# Editing a minibinder against a bacterial phosphopantetheine-binding protein

The target was a bacterial phosphopantetheine-binding protein.

Target sequence: PRTPVEEILTQVWEQVLGIERVGIHDNFFELGGDSLLSIQVIAKAHQAGVQLTPKQMFQHQTIADLATVADTTGAIQAEQGLVVGSLAVRGIEDCLF

Starting binder sequence: SNPLYEVVDWWLELVRGAEDPREEMEEVVEDMIDLLEMLPRYVSRREVREVRRRMERGVREGDYRRVFMIMYRRVAKVVANQ

Predicted complex (target, then binder):
């Protein structure tokens, strides 16, 4: 990894794919990725402050390419600031209504 | 926690924090539809088109609550069938 975003994405892909060492030029789907695993990547990247969209995951299949388009504006690597899991189950009415 | 719910929860927070909620909601709807298109084993193309139509109506009417309820209900069905 050459950049902080590439480091984050490398760690995320390694965790999701169960592979110890992912190269930044490796193709996600050739490594055994699929649509469900892509969703896990998106979720874990968000937790680490890297915004990814479903379209980006299909259009940019290597970490190197994906890192050029990922939005880190809200990322900040502030892990505690991204505690958003389960809001839909526990309190959506308070969040929107 | 299921990653589908985590992603939708993230979109909810984006809209709540947005300076322009309508603009953000329009972008989020496109991402929601793209996500459902990633799951053809769980959501047919016909169902995706129907969901899109309903979500776009909600955005036009300013009913963002309805858009998210549509998405959470659809996600719940996907999760139940995994």

All structures and binding outcomes described here were predicted by computation, and none rests on an experimental measurement.

## The interface around target Ile39, His46 and Pro54

Step 1 made the edit Leu35Tyr in the binder's second helix, and predicted binding went down sharply. Leu35 had rested against target Ile39, a pairing of two aliphatic side chains. The tyrosine variant could not be placed reliably on the target, perhaps because a rigid ring with a polar tip suited this nonpolar contact poorly. The starting design remained the template, the best design so far and the basis for the next edit.

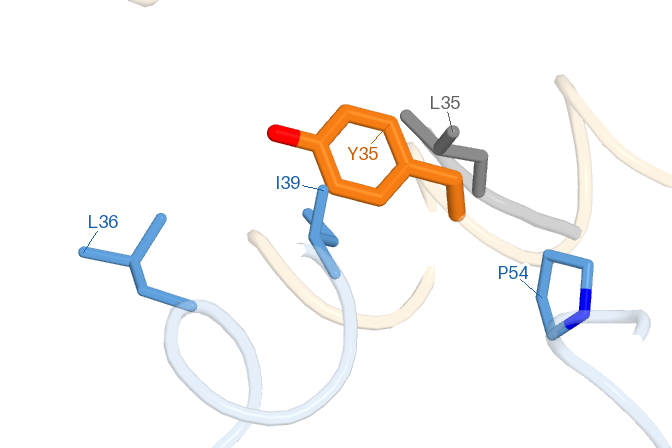
Leu35Tyr laid onto the template's pose, with the old side chain in gray, the new one in orange, and target Leu36, Ile39 and Pro54 in blue. The close-ups each come from a single predicted structure, whose polar contacts are dashed; a bond that most other predictions lack is treated as absent in the text.

In step 2, Trp11Phe in the first helix underperformed badly in silico and was dropped. Trp11 had packed against target Pro54, and proline rings often sit well on aromatic faces. With phenylalanine, no dependable binding arrangement emerged, which suggested that the broader double ring of tryptophan mattered.

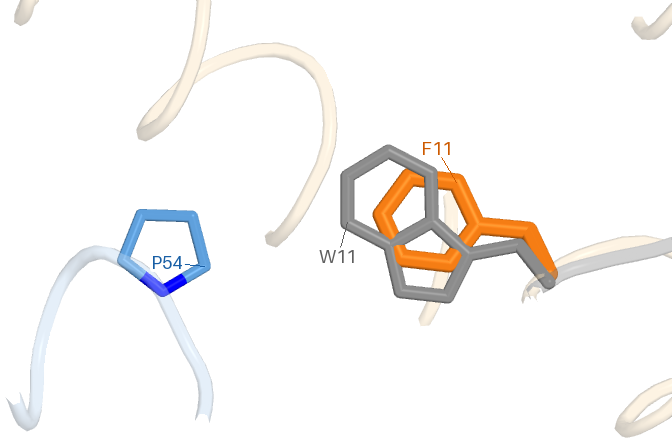
Trp11Phe superimposed on the template's pose beside target Pro54.

Step 3 introduced Trp10Met, one residue earlier, and the variant came out ahead in the prediction. Both tryptophan and methionine lay against target His46, so the contacts did not explain the gain. A slimmer, flexible side chain may simply have settled more easily against the target helix. Met10 became part of the template.

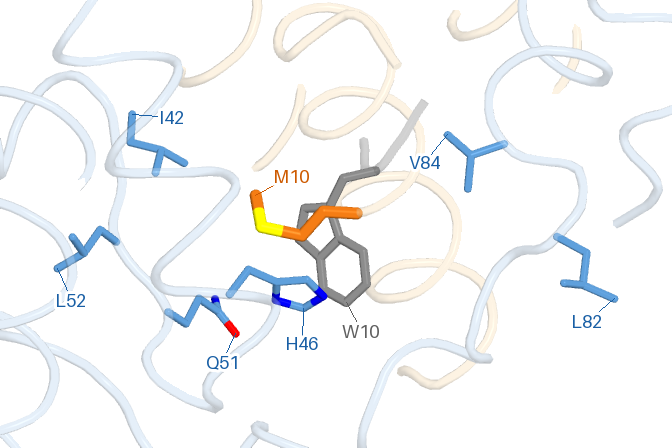
Trp10Met with target Ile42, His46, Gln51, Leu52, Leu82 and Val84.

Trp11Tyr, in step 4, was predicted to impair binding severely. Whereas tryptophan had covered target Pro54, tyrosine left the binder's placement uncertain. Two single-ring aromatics had now fared alike, one with a hydroxyl and one without, pointing to a need for the size and shape of the indole. Trp11 stayed.

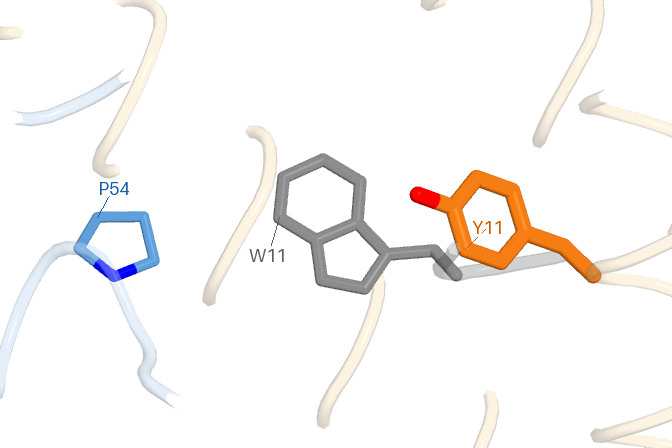
Trp11Tyr laid onto the template's pose next to target Pro54.

Step 5 tried Met38Arg in the second helix, and the variant fell far behind the template in the prediction. Met38 had nestled among target Ser35, Ile39, Pro54 and Phe58, while its backbone hydrogen-bonded to that serine. Arginine gave no reliable complex and was discarded. Although also long and flexible, it carries a charge that was probably costly to bury among mostly nonpolar neighbours.

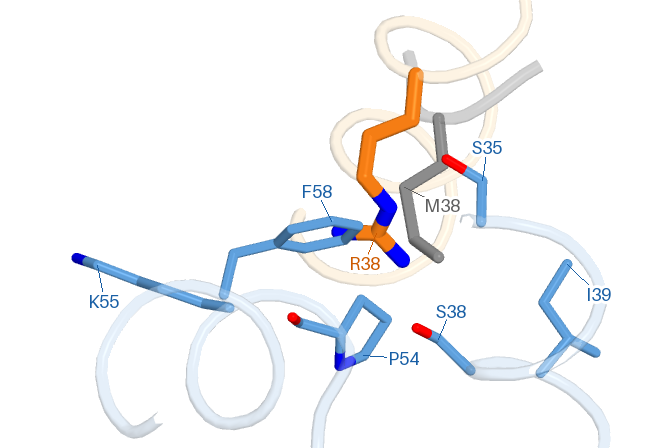
Met38Arg overlaid on the template's pose among target Ser35, Ser38, Ile39, Pro54, Lys55 and Phe58.

## The binder's fourth helix

With Tyr72Ala in step 6, computed binding went down steeply. Tyr72, in the fourth helix, had leaned on target Ile92, and once it was cut back to a methyl group the binder had no well-defined position. The ring may have supported the interface, the binder's own fold or both. The template kept its tyrosine.

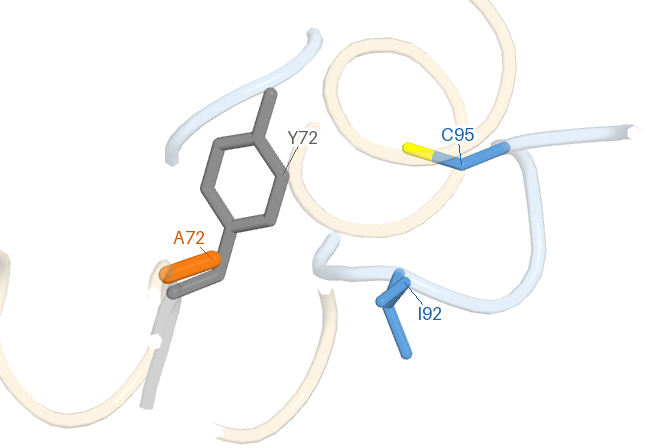
Tyr72Ala laid onto the template's pose near target Ile92 and Cys95.

## The first two helices and their target neighbours

Step 7, Pro3Ala at the beginning of the first helix, was predicted to improve binding. Alanine kept proline's contacts with target Ile39 and Gln40. Elsewhere, binder Leu39 gained contact with target Leu36 and binder Arg65 with target Leu96, while binder Val15 and Phe68 drew away from target Phe97. A small, helix-favoring residue may have seated this end better, although the mixed changes left the cause open. Ala3 was carried forward with Met10.

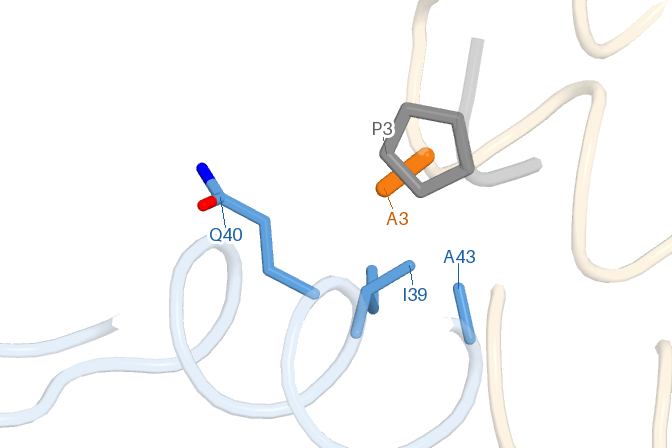
Pro3Ala with target Ile39, Gln40 and Ala43.

Step 8 repeated Leu35Tyr on the updated template, and it again underperformed by a wide margin in silico. Replacing the leucine that met target Ile39 once more left no trustworthy pose. The edits at binder positions 3 and 10 had evidently not made tyrosine acceptable, and Leu35 was retained.

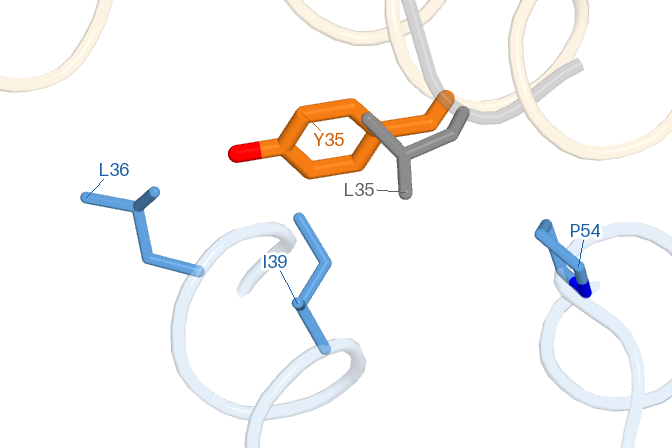
Leu35Tyr overlaid on the updated template's pose with target Leu36, Ile39 and Pro54.

In step 9, Val7Leu in the first helix came out far behind in the prediction and was set aside. Valine had fitted against target Ile42 and Ala43, whereas leucine met Ile39 and Ile42. The binder shifted, and its Glu6 lost contact with target Ala43. Both side chains are hydrophobic, so leucine's extra reach was the likelier problem at this close approach of two helices.

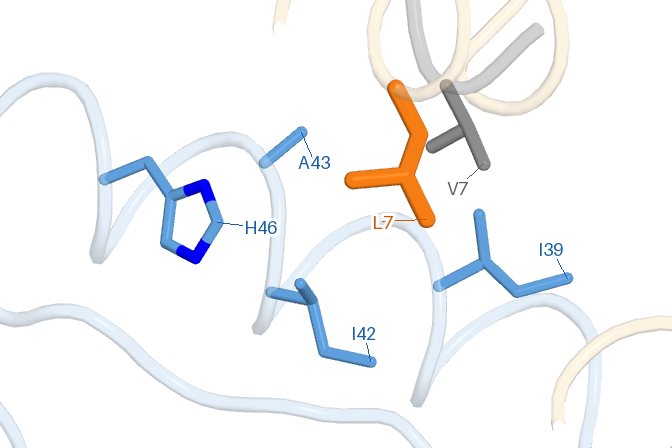
Val7Leu with target Ile39, Ile42, Ala43 and His46.

Asp9Glu, the edit of step 10, left computed binding about the same. Asp9, in the first helix, had only grazed target Val84 and Ala88, and glutamate brushed Val89 and Arg90 just as lightly. The pose moved and binder Glu6 again parted from target Ala43, so that loss need not be costly in itself. Either acid appeared acceptable at this peripheral site, and the template kept Asp9.

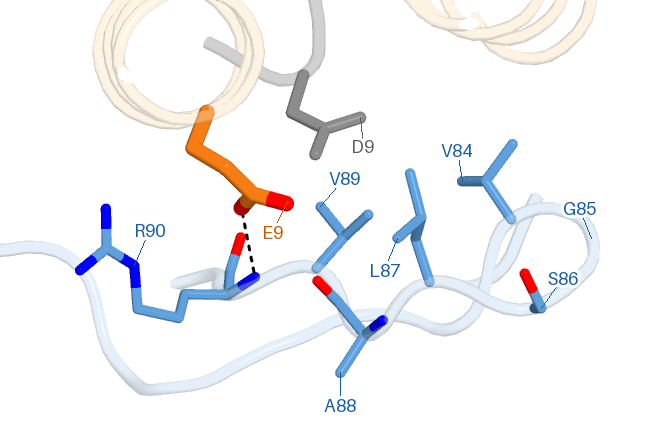
Asp9Glu beside the target stretch from Val84 to Arg90.

Step 11 made the edit Leu4His near the binder's amino terminus, and it was predicted to impair binding greatly. Leu4 had been one of the nonpolar side chains gathered around target Ile39. The histidine variant found no convincing placement, plausibly because a flat, polar ring could not replace leucine's hydrophobic packing. It was not adopted.

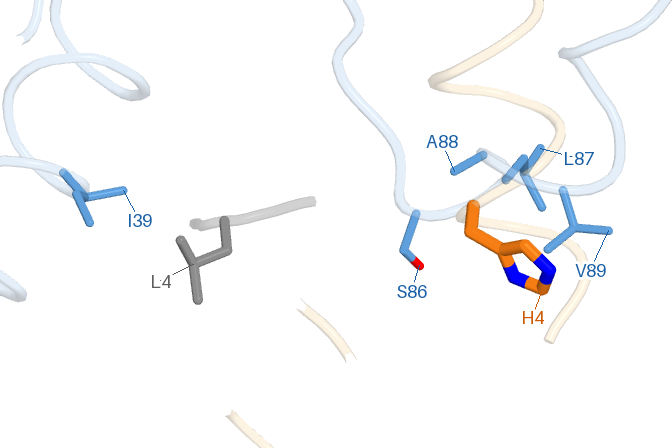
Leu4His laid onto the template's pose with target Ile39, Ser86, Leu87, Ala88 and Val89.

Step 12 combined Leu14Gln + Gly17Ala, toward the far end of the first helix, and the pair outperformed the template in silico. Leu14 had scarcely reached target Gln51, a loop residue, but glutamine formed a hydrogen bond with it. Binder position 17 made no lasting target contact before or after, though alanine generally stabilizes a helix better than glycine. Either edit could have helped, and neither was tested alone. Both joined Ala3 and Met10 in the template.

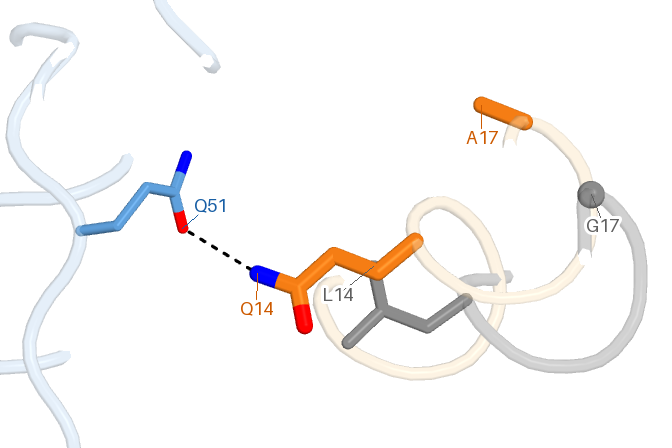
Leu14Gln + Gly17Ala with target Gln51.

In step 13, Ala3Leu sent computed binding far down. Alanine had touched target Ile39 and Gln40, while leucine lay against Gln40 and Ala43. Binder Glu6 lost its packing with target Ala43, as did binder Arg65 with target Leu96. Taken with step 7, this suggested that position 3 suited a small side chain and that leucine intruded on a neighbour's space. Ala3 remained.

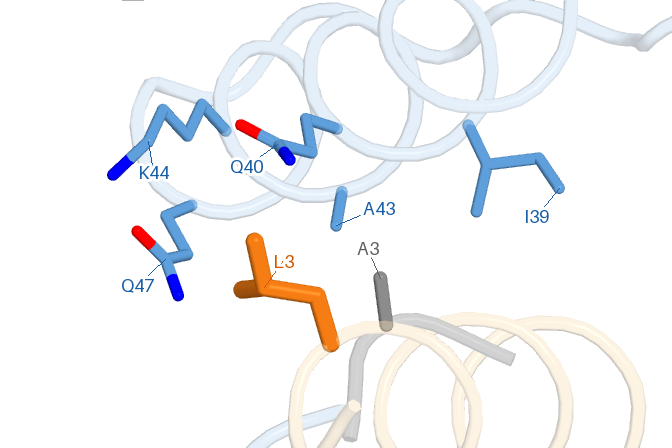
Ala3Leu with target Ile39, Gln40, Ala43, Lys44 and Gln47.

Leu35Gln followed in step 14 and came out far behind in the prediction. Leucine's contact with target Ile39 gave way to a complex too uncertain to interpret. Glutamine is much nearer to leucine in size than tyrosine is, so bulk alone seemed unlikely to explain the results at this position. A preference for an aliphatic side chain fitted them all, and Leu35 was kept.

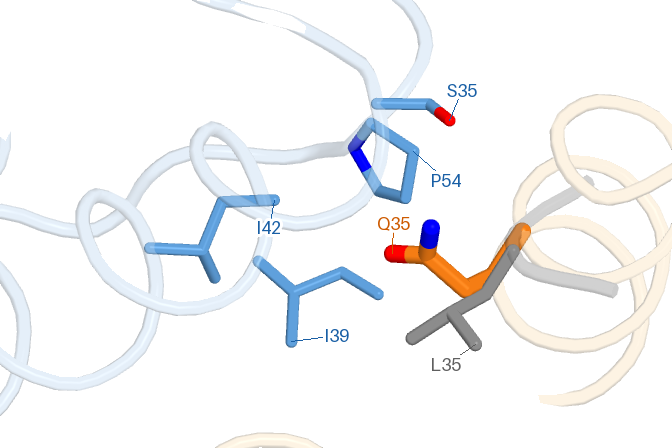
Leu35Gln with target Ser35, Ile39, Ile42 and Pro54.

Step 15 tested Leu4Thr, which underperformed in silico, though less severely than histidine had. The shorter threonine only skimmed target Ile39, where leucine had packed. Binder Leu12 picked up target Cys95, but binder Glu6 and Met10 lost target Ala43 and Ile42, respectively. Both replacements implied that position 4 needed nonpolar reach, and the template was unchanged.

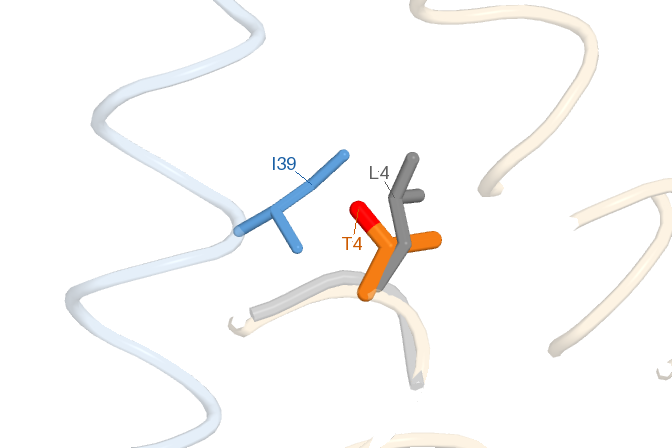
Leu4Thr beside target Ile39.

## The edge at target Pro54 and Lys55

In step 16, Asp34Glu in the second helix was predicted to impair binding. Aspartate had sat against target Pro54. The longer glutamate instead lay along target Lys55 and hydrogen-bonded to its backbone. These contacts looked reasonable and did not account for the decline, so a new hydrogen bond was no guarantee of a gain. Asp34 stayed.

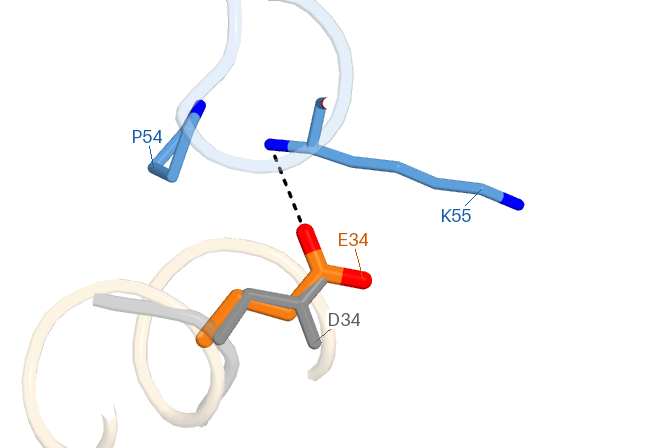
Asp34Glu with target Pro54 and Lys55.

Step 17 tried Asp34Tyr at the same site, and it came out roughly level with the template in the prediction. The ring kept the contact with target Pro54 and extended to Lys55 and Phe58. Binder Leu35 also reached target Pro54, while binder Arg65 lost target Leu96. The gains and the loss may have offset each other, and the edit was not carried forward.

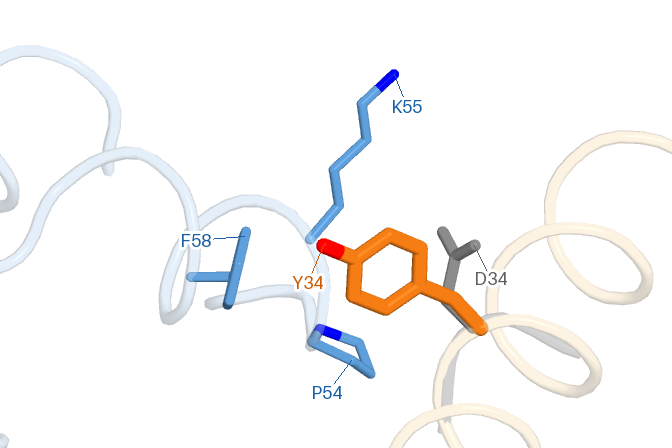
Asp34Tyr with target Pro54, Lys55 and Phe58.

## The target's carboxyl terminus

With Phe68Tyr in step 18, computed binding went down. Phe68, in the fourth helix, had packed against target Leu96 and Phe97, whereas tyrosine met Cys95 in a shifted pose. Binder Tyr42 gained contact with target Leu36, but the first helix gave up the packing of Glu6 with target Ala43, that of Met10 with target Ile42, and the hydrogen bond from Gln14 to target Gln51. The added hydroxyl may have suited the nonpolar patch poorly enough to displace the whole binder. Phe68 was retained.

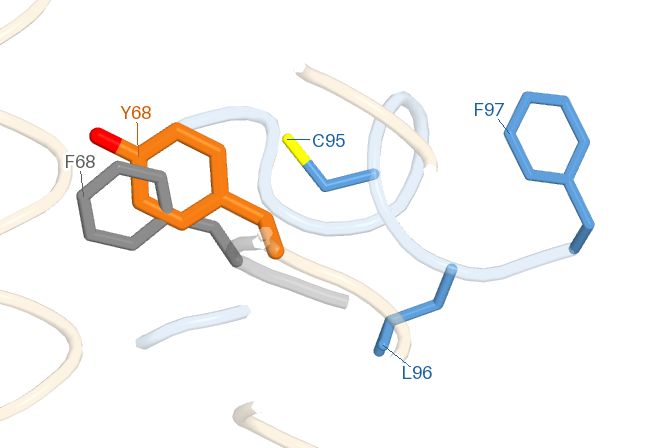
Phe68Tyr with target Cys95, Leu96 and Phe97.

## The interface as a whole

The best design overall was the template from step 12, carrying Pro3Ala + Trp10Met + Leu14Gln + Gly17Ala. It far outperformed the starting binder in silico, and its interface was predicted with confidence.

Final binder sequence: SNALYEVVDMWLEQVRAAEDPREEMEEVVEDMIDLLEMLPRYVSRREVREVRRRMERGVREGDYRRVFMIMYRRVAKVVANQ

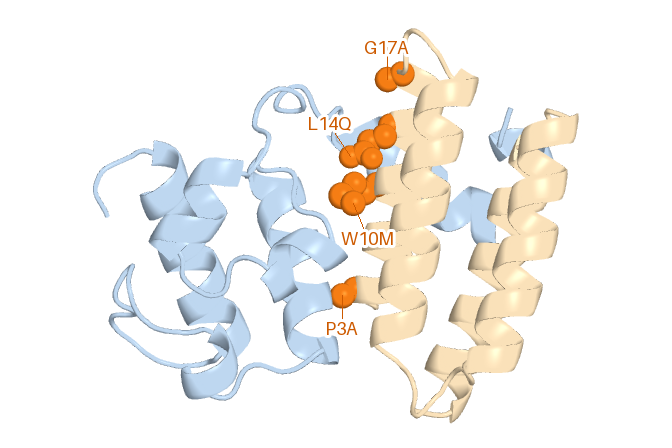
The final complex, with the target in pale blue, the binder in pale orange and the side chains that differ from the start as orange spheres.

The predictions favored a binder that covered target Ile39, Ile42, Ala43 and Pro54 with closely fitted nonpolar side chains: leucine at positions 4 and 35, a compact valine at 7, tryptophan at 11 and methionine at 38. Alongside these, they preferred a small alanine at 3 and a flexible methionine at 10, the latter against target His46. Glutamine at 14, hydrogen-bonded to target Gln51, was favored jointly with alanine at 17. In the fourth helix, the preferred residues were Phe68, against target Leu96 and Phe97, and Tyr72, whose role may have been partly structural.

Binder positions 9 and 34 each tolerated a substitution without benefit, although glutamate at 34 was disfavored. The changes to avoid, according to the predictions, were polar or charged groups at 4, 35, 38 and 68, extra bulk at 3 and 7, and smaller replacements for the aromatic side chains at 11 and 72.